The target is a fibronectin type-III domain of human tenascin-R, an extracellular matrix protein of the nervous system.

Target sequence: PPEDLRVAGISDRSIELEWDGPMAVTEYVISYQPTALGGLQLQQRVPGDWSGVTITELEPGLTYNISVYAVISNILSLPITAKVATHLSTPQG

The binder is a nanobody (VHH) that starts as: QLQLVESGGGLVQAGGSMRLSCAASRNINIQPVGWHRQAPGKQRELVAKIRGKRTDYADSVKGRFTISRDNTKNTVYLQMNSLKVEDTAVYYCAAEDTPGGPEYWGQGTQVTVSS

Computed backbone of the complex, before any changes:
């Protein structure tokens, strides 16, 4: 599994994550969804030689459940998880 | 788009040391970053790669070259020690801007090792 999941940045519509991955990872699967009922679960994949991701096009002011899985030899690891809230948008008059 | 600029090359005597820098136009802390080289008339070859906390090296440079990253400066370094005439080449850094997208390359910096 990935280790040391860190939140490196947050905006109103994005979350930047960093982690430490083991050798032999072919790819990472990042699953994320809002904690609210009816929230849509989405996935993003990055190559195994990456050590982070920027999740974009998120909704402002929501808390997301994020799970990062490593794929090794076509086997999905146990995830490392985080709950991260996006910032509120700046109001427009 | 991602821009990479190599610097630090020049002329050095065999046995000497030199440090190359690869400055990026934006944060490159989460993607793999590689140093490559191309000698005249030869194919470009990967020399060193950094990904997260892990580093990998071509056999020809292992133990002599060290790749490192300064996360605060968007810069990746190649420390080259015990240089040999065979290390003479143009050195390039390369990285993807997005996962699975095209690699971007710098213009290269010439390293010349004299005997």
């Amino acid at each position: 599994p990935p280790e040391d999941l860190r939140v490196a940045g947050i905006s109103d519509r994005s979350i930047e994550l960093e982690w430490d991955g083991p050798m032999a990872v072919t790819e990472y699967v990042i699953s994320y969804q809002p904690t609210a009922l009816g929230g849509l679960q989405l996935q993003q994949r990055v190559p195994g030689d990456w050590s982070g991701v920027t999740i974009t096009e998120l909704e402002p002011g929501l808390t997301y459940n994020i799970s990062v899985y490593a794929v090794i030899s076509n086997i999905l690891s146990l995830p490392i998880t985080a709950k991260v809230a996006t910032h509120l948008s700046t109001p427009q008059g | 788009q991602l821009q990479l600029v190599e610097s630090g090359g020049g002329l050095v005597q065999a046995g000497g040391s030199m440090r190359l820098s690869c400055a990026a136009s934006r944060n490159i802390n989460i993607q793999p970053v590689g140093w490559h080289r191309q000698a005249p008339g030869k194919q470009r070859e990967l020399v060193a790669k950094i990904r997260g906390k892990r580093t990998d090296y071509a056999d020809s440079v292992k133990g002599r070259f060290t790749i490192s990253r300064d996360n605060t400066k968007n810069t990746v370094y190649l420390q080259m020690n015990s240089l040999k005439v065979e290390d003479t080449a143009v050195y390039y850094c390369a990285a993807e801007d997005t996962p699975g997208g095209p690699e971007y390359w710098g213009q290269g910096t010439q390293v010349t090792v004299s005997s």

The site spans two target loops, W19 to M23 and G48 to S51, and neighboring residues that include D4, R6, E16 to E18, P47 and G52 to T54. It offers several acidic side chains and the aromatic ring of W50. Numbering is sequential along each chain and follows no antibody scheme. All structures and changes in binding here come from computation, not measurement.

## Mutant 1: R51K+G100P

In the starting design, CDR2 residue R51 rests against target D49, while G100 in CDR3 only grazes target P47. The double mutant ranks about the same and is set aside. K51 still meets target D49, and P100 lies against target V46, P47 and W50. However, the binder loses its K49 salt bridge to target D49 and its E96 hydrogen bond to target W50, so gains and losses may cancel.

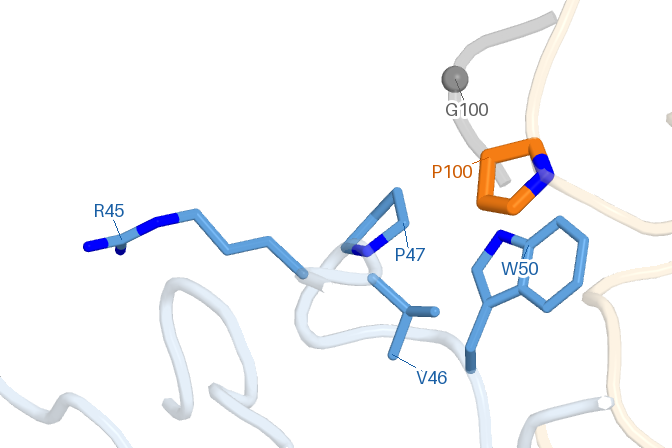
G100P beside target V46, P47 and W50, with the old binder overlaid on the new pose, the old side chain gray, the new one orange and target residues blue. Here and below, any dashes link polar atoms that lie close in one sampled model; only those that persist from model to model count as bonds in the text.

## Mutant 2: D97G

D97, in CDR3, makes only glancing contact with target W50. Replacing it with glycine leaves predicted binding essentially unchanged, and the starting design remains the current lead. G97 is equally peripheral, suggesting that the aspartate contributes little.

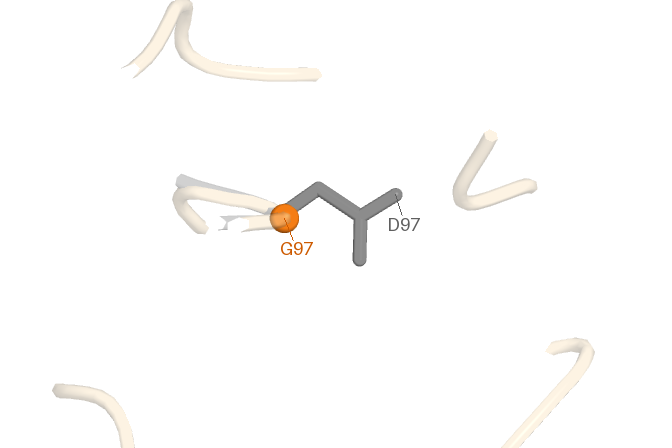
D97G, with no target residue near enough to be drawn.

## Mutant 3: P99R

CDR3 residue P99 nestles against target V46, P47 and W50. With arginine here, the design ranks lower. No reliable pose emerges, but a long, charged side chain is plausibly a poor substitute for a compact ring on this nonpolar patch.

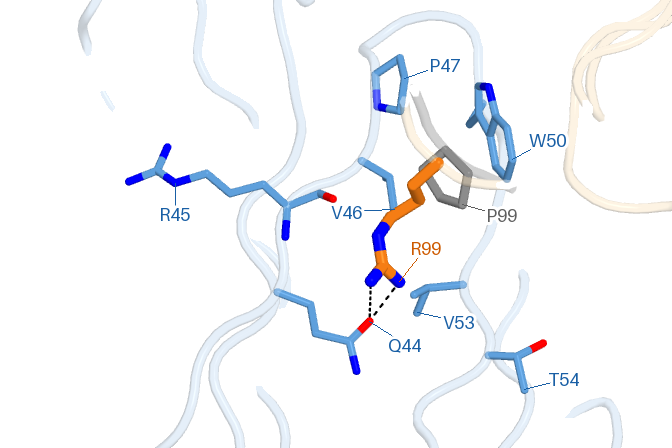
P99R with target residues including V46, P47 and W50.

## Mutant 4: P32Y

In CDR1, P32 sits against target D49 and W50. Tyrosine is computed to be strongly unfavorable. The binder cannot be placed with confidence, perhaps because the large ring does not fit so close to the target loop.

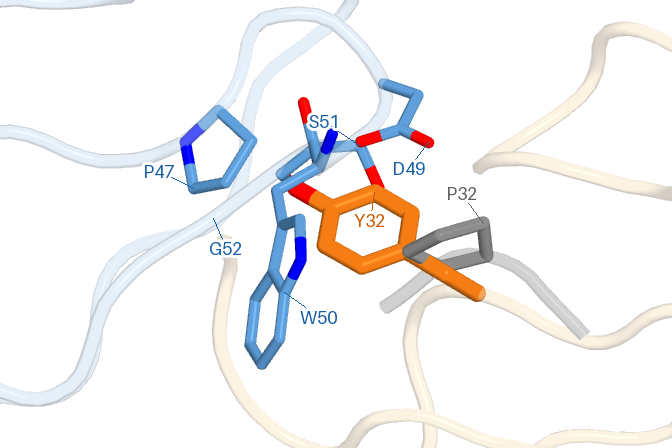
P32Y overlaid on the earlier pose, near target D49, W50 and S51.

## Mutant 5: N29D

N29 of CDR1 lightly brushes target E18 and S51. The aspartate mutant is a far poorer predicted binder, with no dependable pose. Since the two side chains are nearly the same shape, charge is the likely cause: the new carboxylate would lie near target E16 and E18.

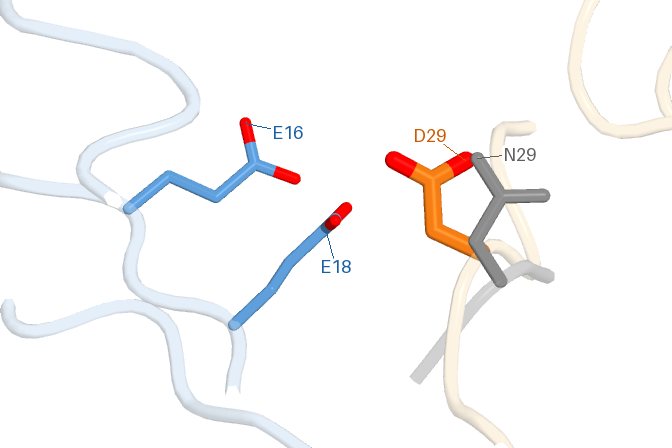
N29D overlaid on the earlier pose, near target E16 and E18.

## Mutant 6: E96P

E96, in CDR3, forms a hydrogen bond with target W50. Proline is expected to enhance affinity, and this mutant becomes the current lead. P96 trades the hydrogen bond for packing against the same tryptophan. Proline rings often pair well with aromatic rings, and removing a negative charge near an acidic site may also help.

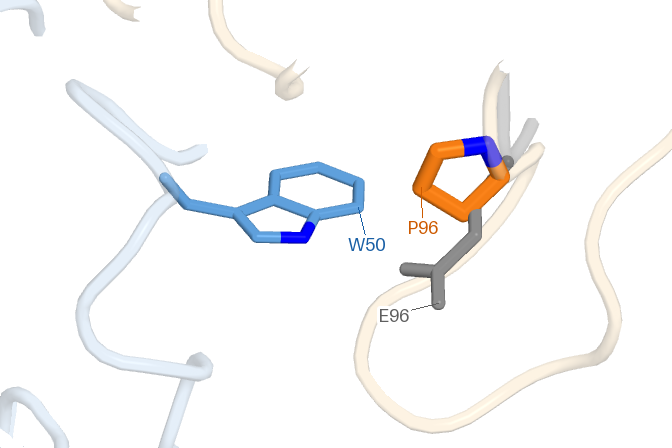
E96P beside target W50.

## Mutant 7: P32N

On the lead carrying E96P, asparagine replaces P32, the CDR1 residue lying against target D49 and W50. The mutant ranks much lower and is dropped. Its pose is uncertain; in this version of the loop, asparagine may give up proline's rigidity without gaining anything in return.

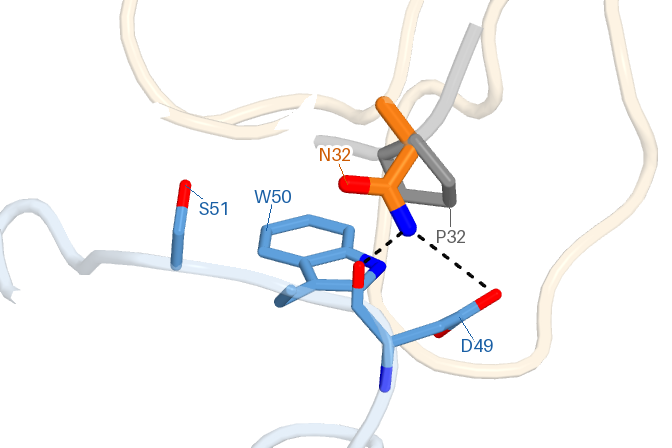
P32N beside target D49, W50 and S51.

## Mutant 8: I30Q+D97G

I30 in CDR1 contacts target E18 and W50 through V53, and its backbone hydrogen-bonds to that of target S51. D97 in CDR3 just reaches target W50. Together the replacements are computed to be favorable, and both join E96P in the current lead.

Q30 keeps much of the packing and adds hydrogen bonds to target T54 and to the backbone of target L17 and V53. Its own backbone now pairs with target G52 as well as S51. Glutamine's amide seems well suited to these exposed strand groups. Because D97G alone made little difference earlier, I30Q is the likelier contributor, though it is not tested separately.

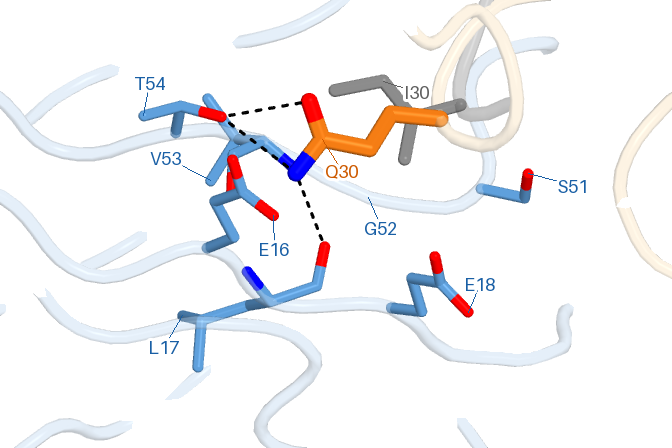
I30Q among target residues including L17, S51, G52, V53 and T54.

## Mutant 9: P32N

The same CDR1 replacement is now made on the lead carrying I30Q+E96P+D97G, where P32 still leans on target D49 and W50. This time it gives a better predicted binder, which becomes the current lead.

N32 retains that packing while hydrogen-bonding to target S51 and the backbone of target G48. It also pairs backbone to backbone with target D49. Elsewhere, CDR2 gains contacts with target R6, D20 and G21, while binder K49 loses its salt bridge. Q30 may hold CDR1 where asparagine can make its bonds, which would explain how one replacement can have opposite outcomes in two backgrounds.

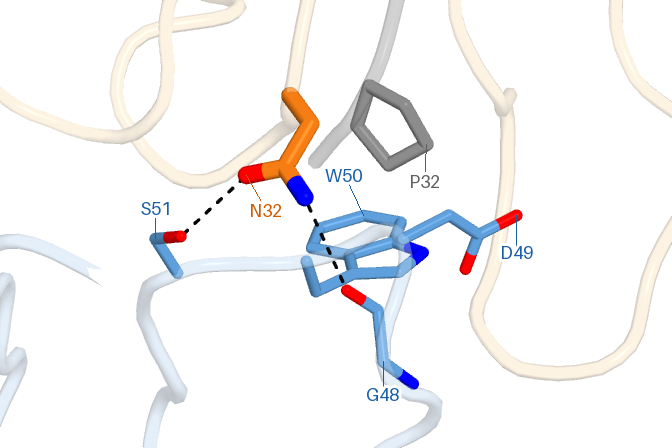
P32N beside target G48, D49, W50 and S51.

## Mutant 10: K53N

K53 in CDR2 forms a salt bridge with target D4, lies against target D20 and the like-charged R6, and bonds to D20 through its backbone. Asparagine is expected to reduce affinity sharply. No trustworthy pose results, but a short, neutral side chain cannot keep the salt bridge, which probably matters.

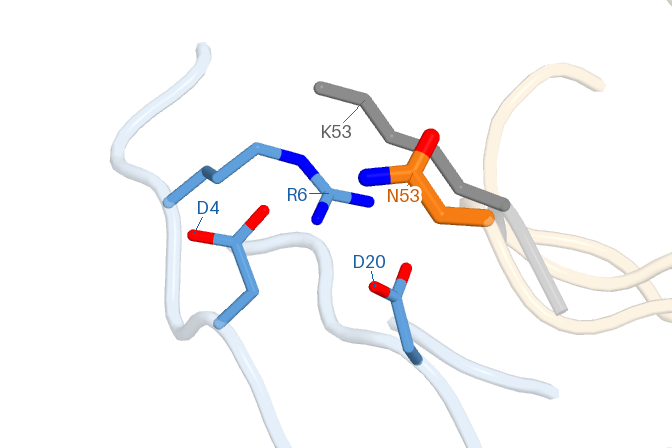
K53N overlaid on the earlier pose, near target D4, R6 and D20.

## Mutant 11: P96E

This replacement restores the original CDR3 glutamate where P96 now touches target D49 and W50. The design ranks far lower and has no well-defined pose. This agrees with mutant 6: glutamate probably sacrifices ring packing and brings a negative charge close to target D49.

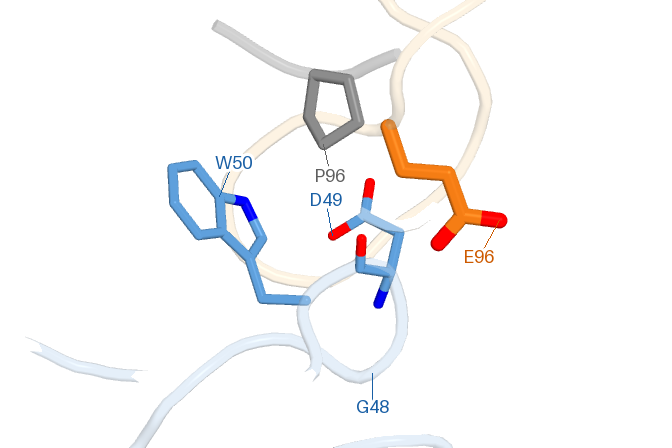
P96E overlaid on the earlier pose, near target G48, D49 and W50.

## Mutant 12: Q30V+N32F

Between them, CDR1 residues Q30 and N32 hydrogen-bond to target L17 and much of the stretch from G48 to T54. Making both hydrophobic is computed to be highly unfavorable, and the binder's placement becomes uncertain. Neither new side chain can form hydrogen bonds, and phenylalanine may be too bulky, but their effects cannot be separated.

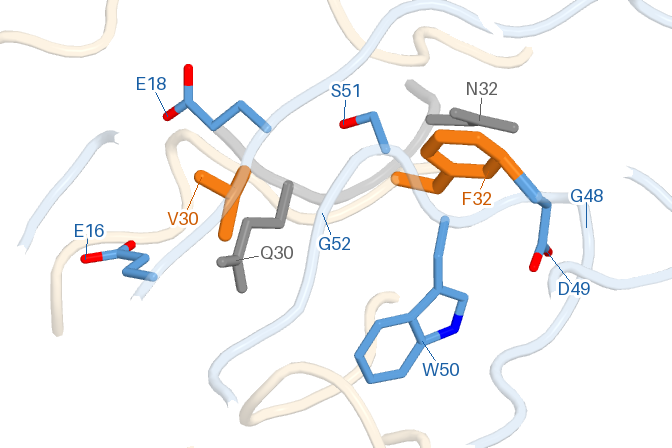
Q30V+N32F with target residues including E18, D49, W50 and S51.

## Mutant 13: Q31R+G52S

Q31 in CDR1 rests on target W50, and the binder's G52, in CDR2, skims target R6, W19, D20 and S51. The pair makes a much poorer predicted binder.

R31 stays on target W50, and S52 gains hydrogen bonds to target R6, E18 and D20. Meanwhile, binder Q30 loses its bond to target L17, and binder R51 loses contacts with target G21 and P22. Those losses may outweigh the gains, though the contacts do not clearly explain so large a drop or show which replacement causes it.

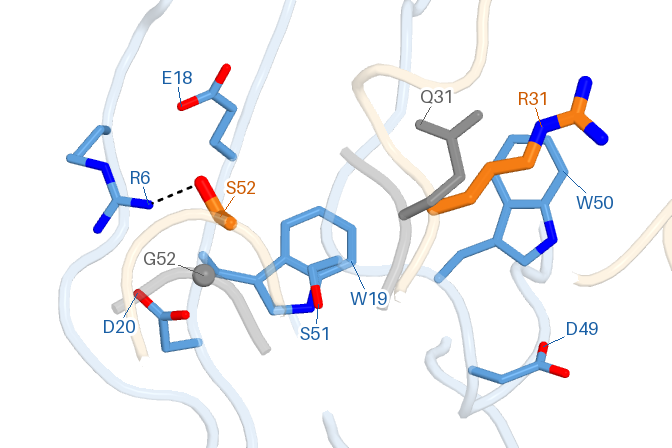
Q31R+G52S with target residues including R6, E18, D20 and W50.

## Mutant 14: K53A+G100Y

K53 links CDR2 to target D4, R6 and D20, whereas G100 in CDR3 scarcely meets target P47. This mutant ranks far below the current lead. The binder shifts, leaving A53 without a stable contact and Y100 only brushing target V53 and T54. Loss of the lysine would fit mutant 10, but the tyrosine may share responsibility.

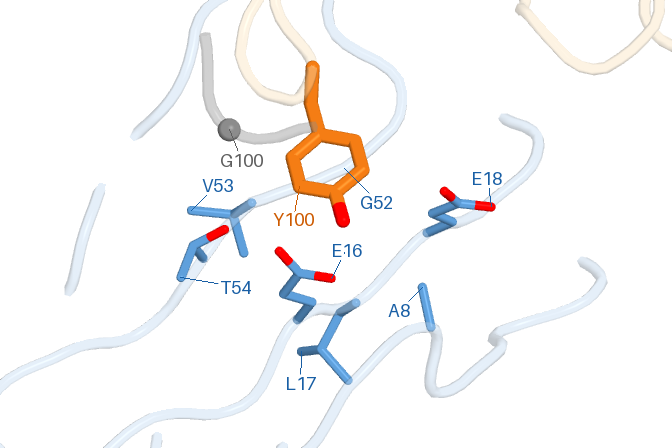
G100Y near target E18, V53 and T54, with the old binder overlaid on the new pose.

## Mutant 15: G52R

The binder's G52, in light contact with target R6, W19, D20 and S51, is now replaced on its own. Arginine is expected to reduce affinity greatly. R52 forms a salt bridge with target D4 and presses against target R6, E18 and W19, while binder K53 loses its hold on D4 and R6. The arginine appears to displace its neighbor, taking over an existing salt bridge while crowding the positive R6.

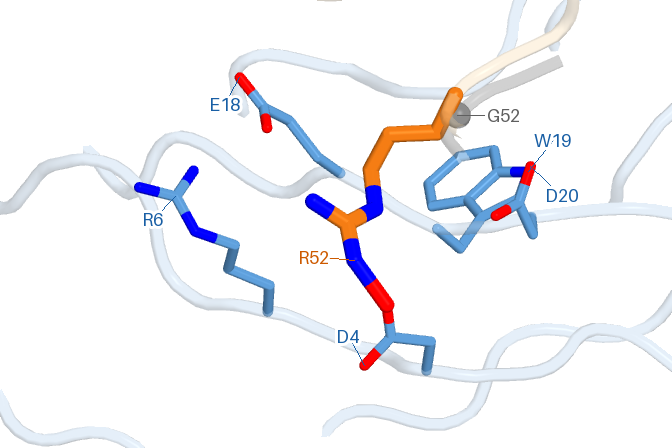
G52R among target D4, R6, E18, W19 and D20.

## Mutant 16: Q30R

Q30 in CDR1 lies against target W50, G52 and V53, with side-chain hydrogen bonds to target L17, V53 and T54. Arginine here is computed to be very unfavorable. No convincing pose is found; arginine is probably too long, and its side chain cannot accept hydrogen bonds as glutamine's can.

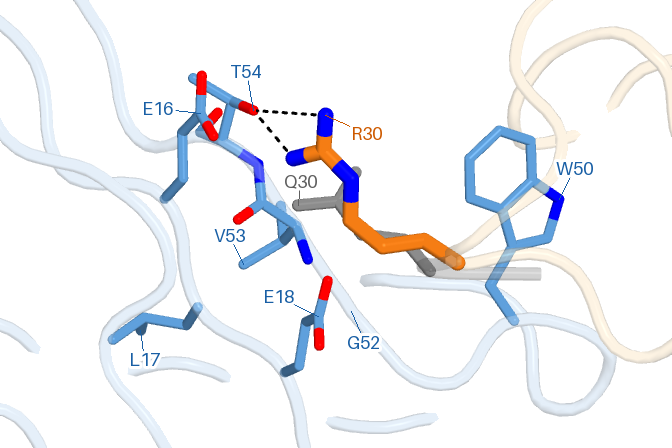
Q30R with target residues including L17, W50, V53 and T54.

## What the predictions favor

The best design overall is mutant 9, which carries I30Q+P32N+E96P+D97G. It ranks far higher than the starting design, and its interface is predicted with confidence.

Final sequence: QLQLVESGGGLVQAGGSMRLSCAASRNINQQNVGWHRQAPGKQRELVAKIRGKRTDYADSVKGRFTISRDNTKNTVYLQMNSLKVEDTAVYYCAAPGTPGGPEYWGQGTQVTVSS

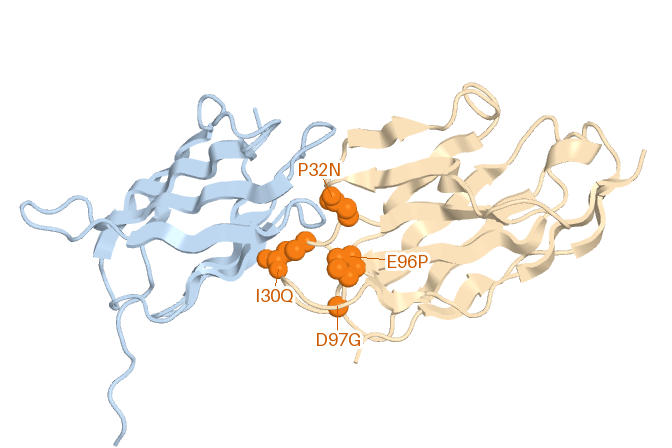
The final complex, with the target pale blue, the binder pale orange and the side chains that differ from the start as orange spheres.

The predictions favor a binder that hydrogen-bonds along the target's backbone while surrounding target W50. In CDR1, this means amide side chains: glutamine at 30 and asparagine at 32, the latter favorable only once I30Q+D97G is present. Binder Q31 adds packing on the tryptophan. In CDR3, compact prolines at 96 and 99 suit the surface around target P47 and W50, while position 97 tolerates glycine. In CDR2, the preferred arrangement has R51 against target G21 to M23, glycine at 52, and a lysine at 53 reaching target D4 and D20.

The predictions disfavor acidic residues at binder positions 29 and 96, aromatic bulk at 32, arginine at 30, 52 or 99, and loss of the positive charge at 53. They also suggest that new contacts are worth little when they displace those the binder already makes.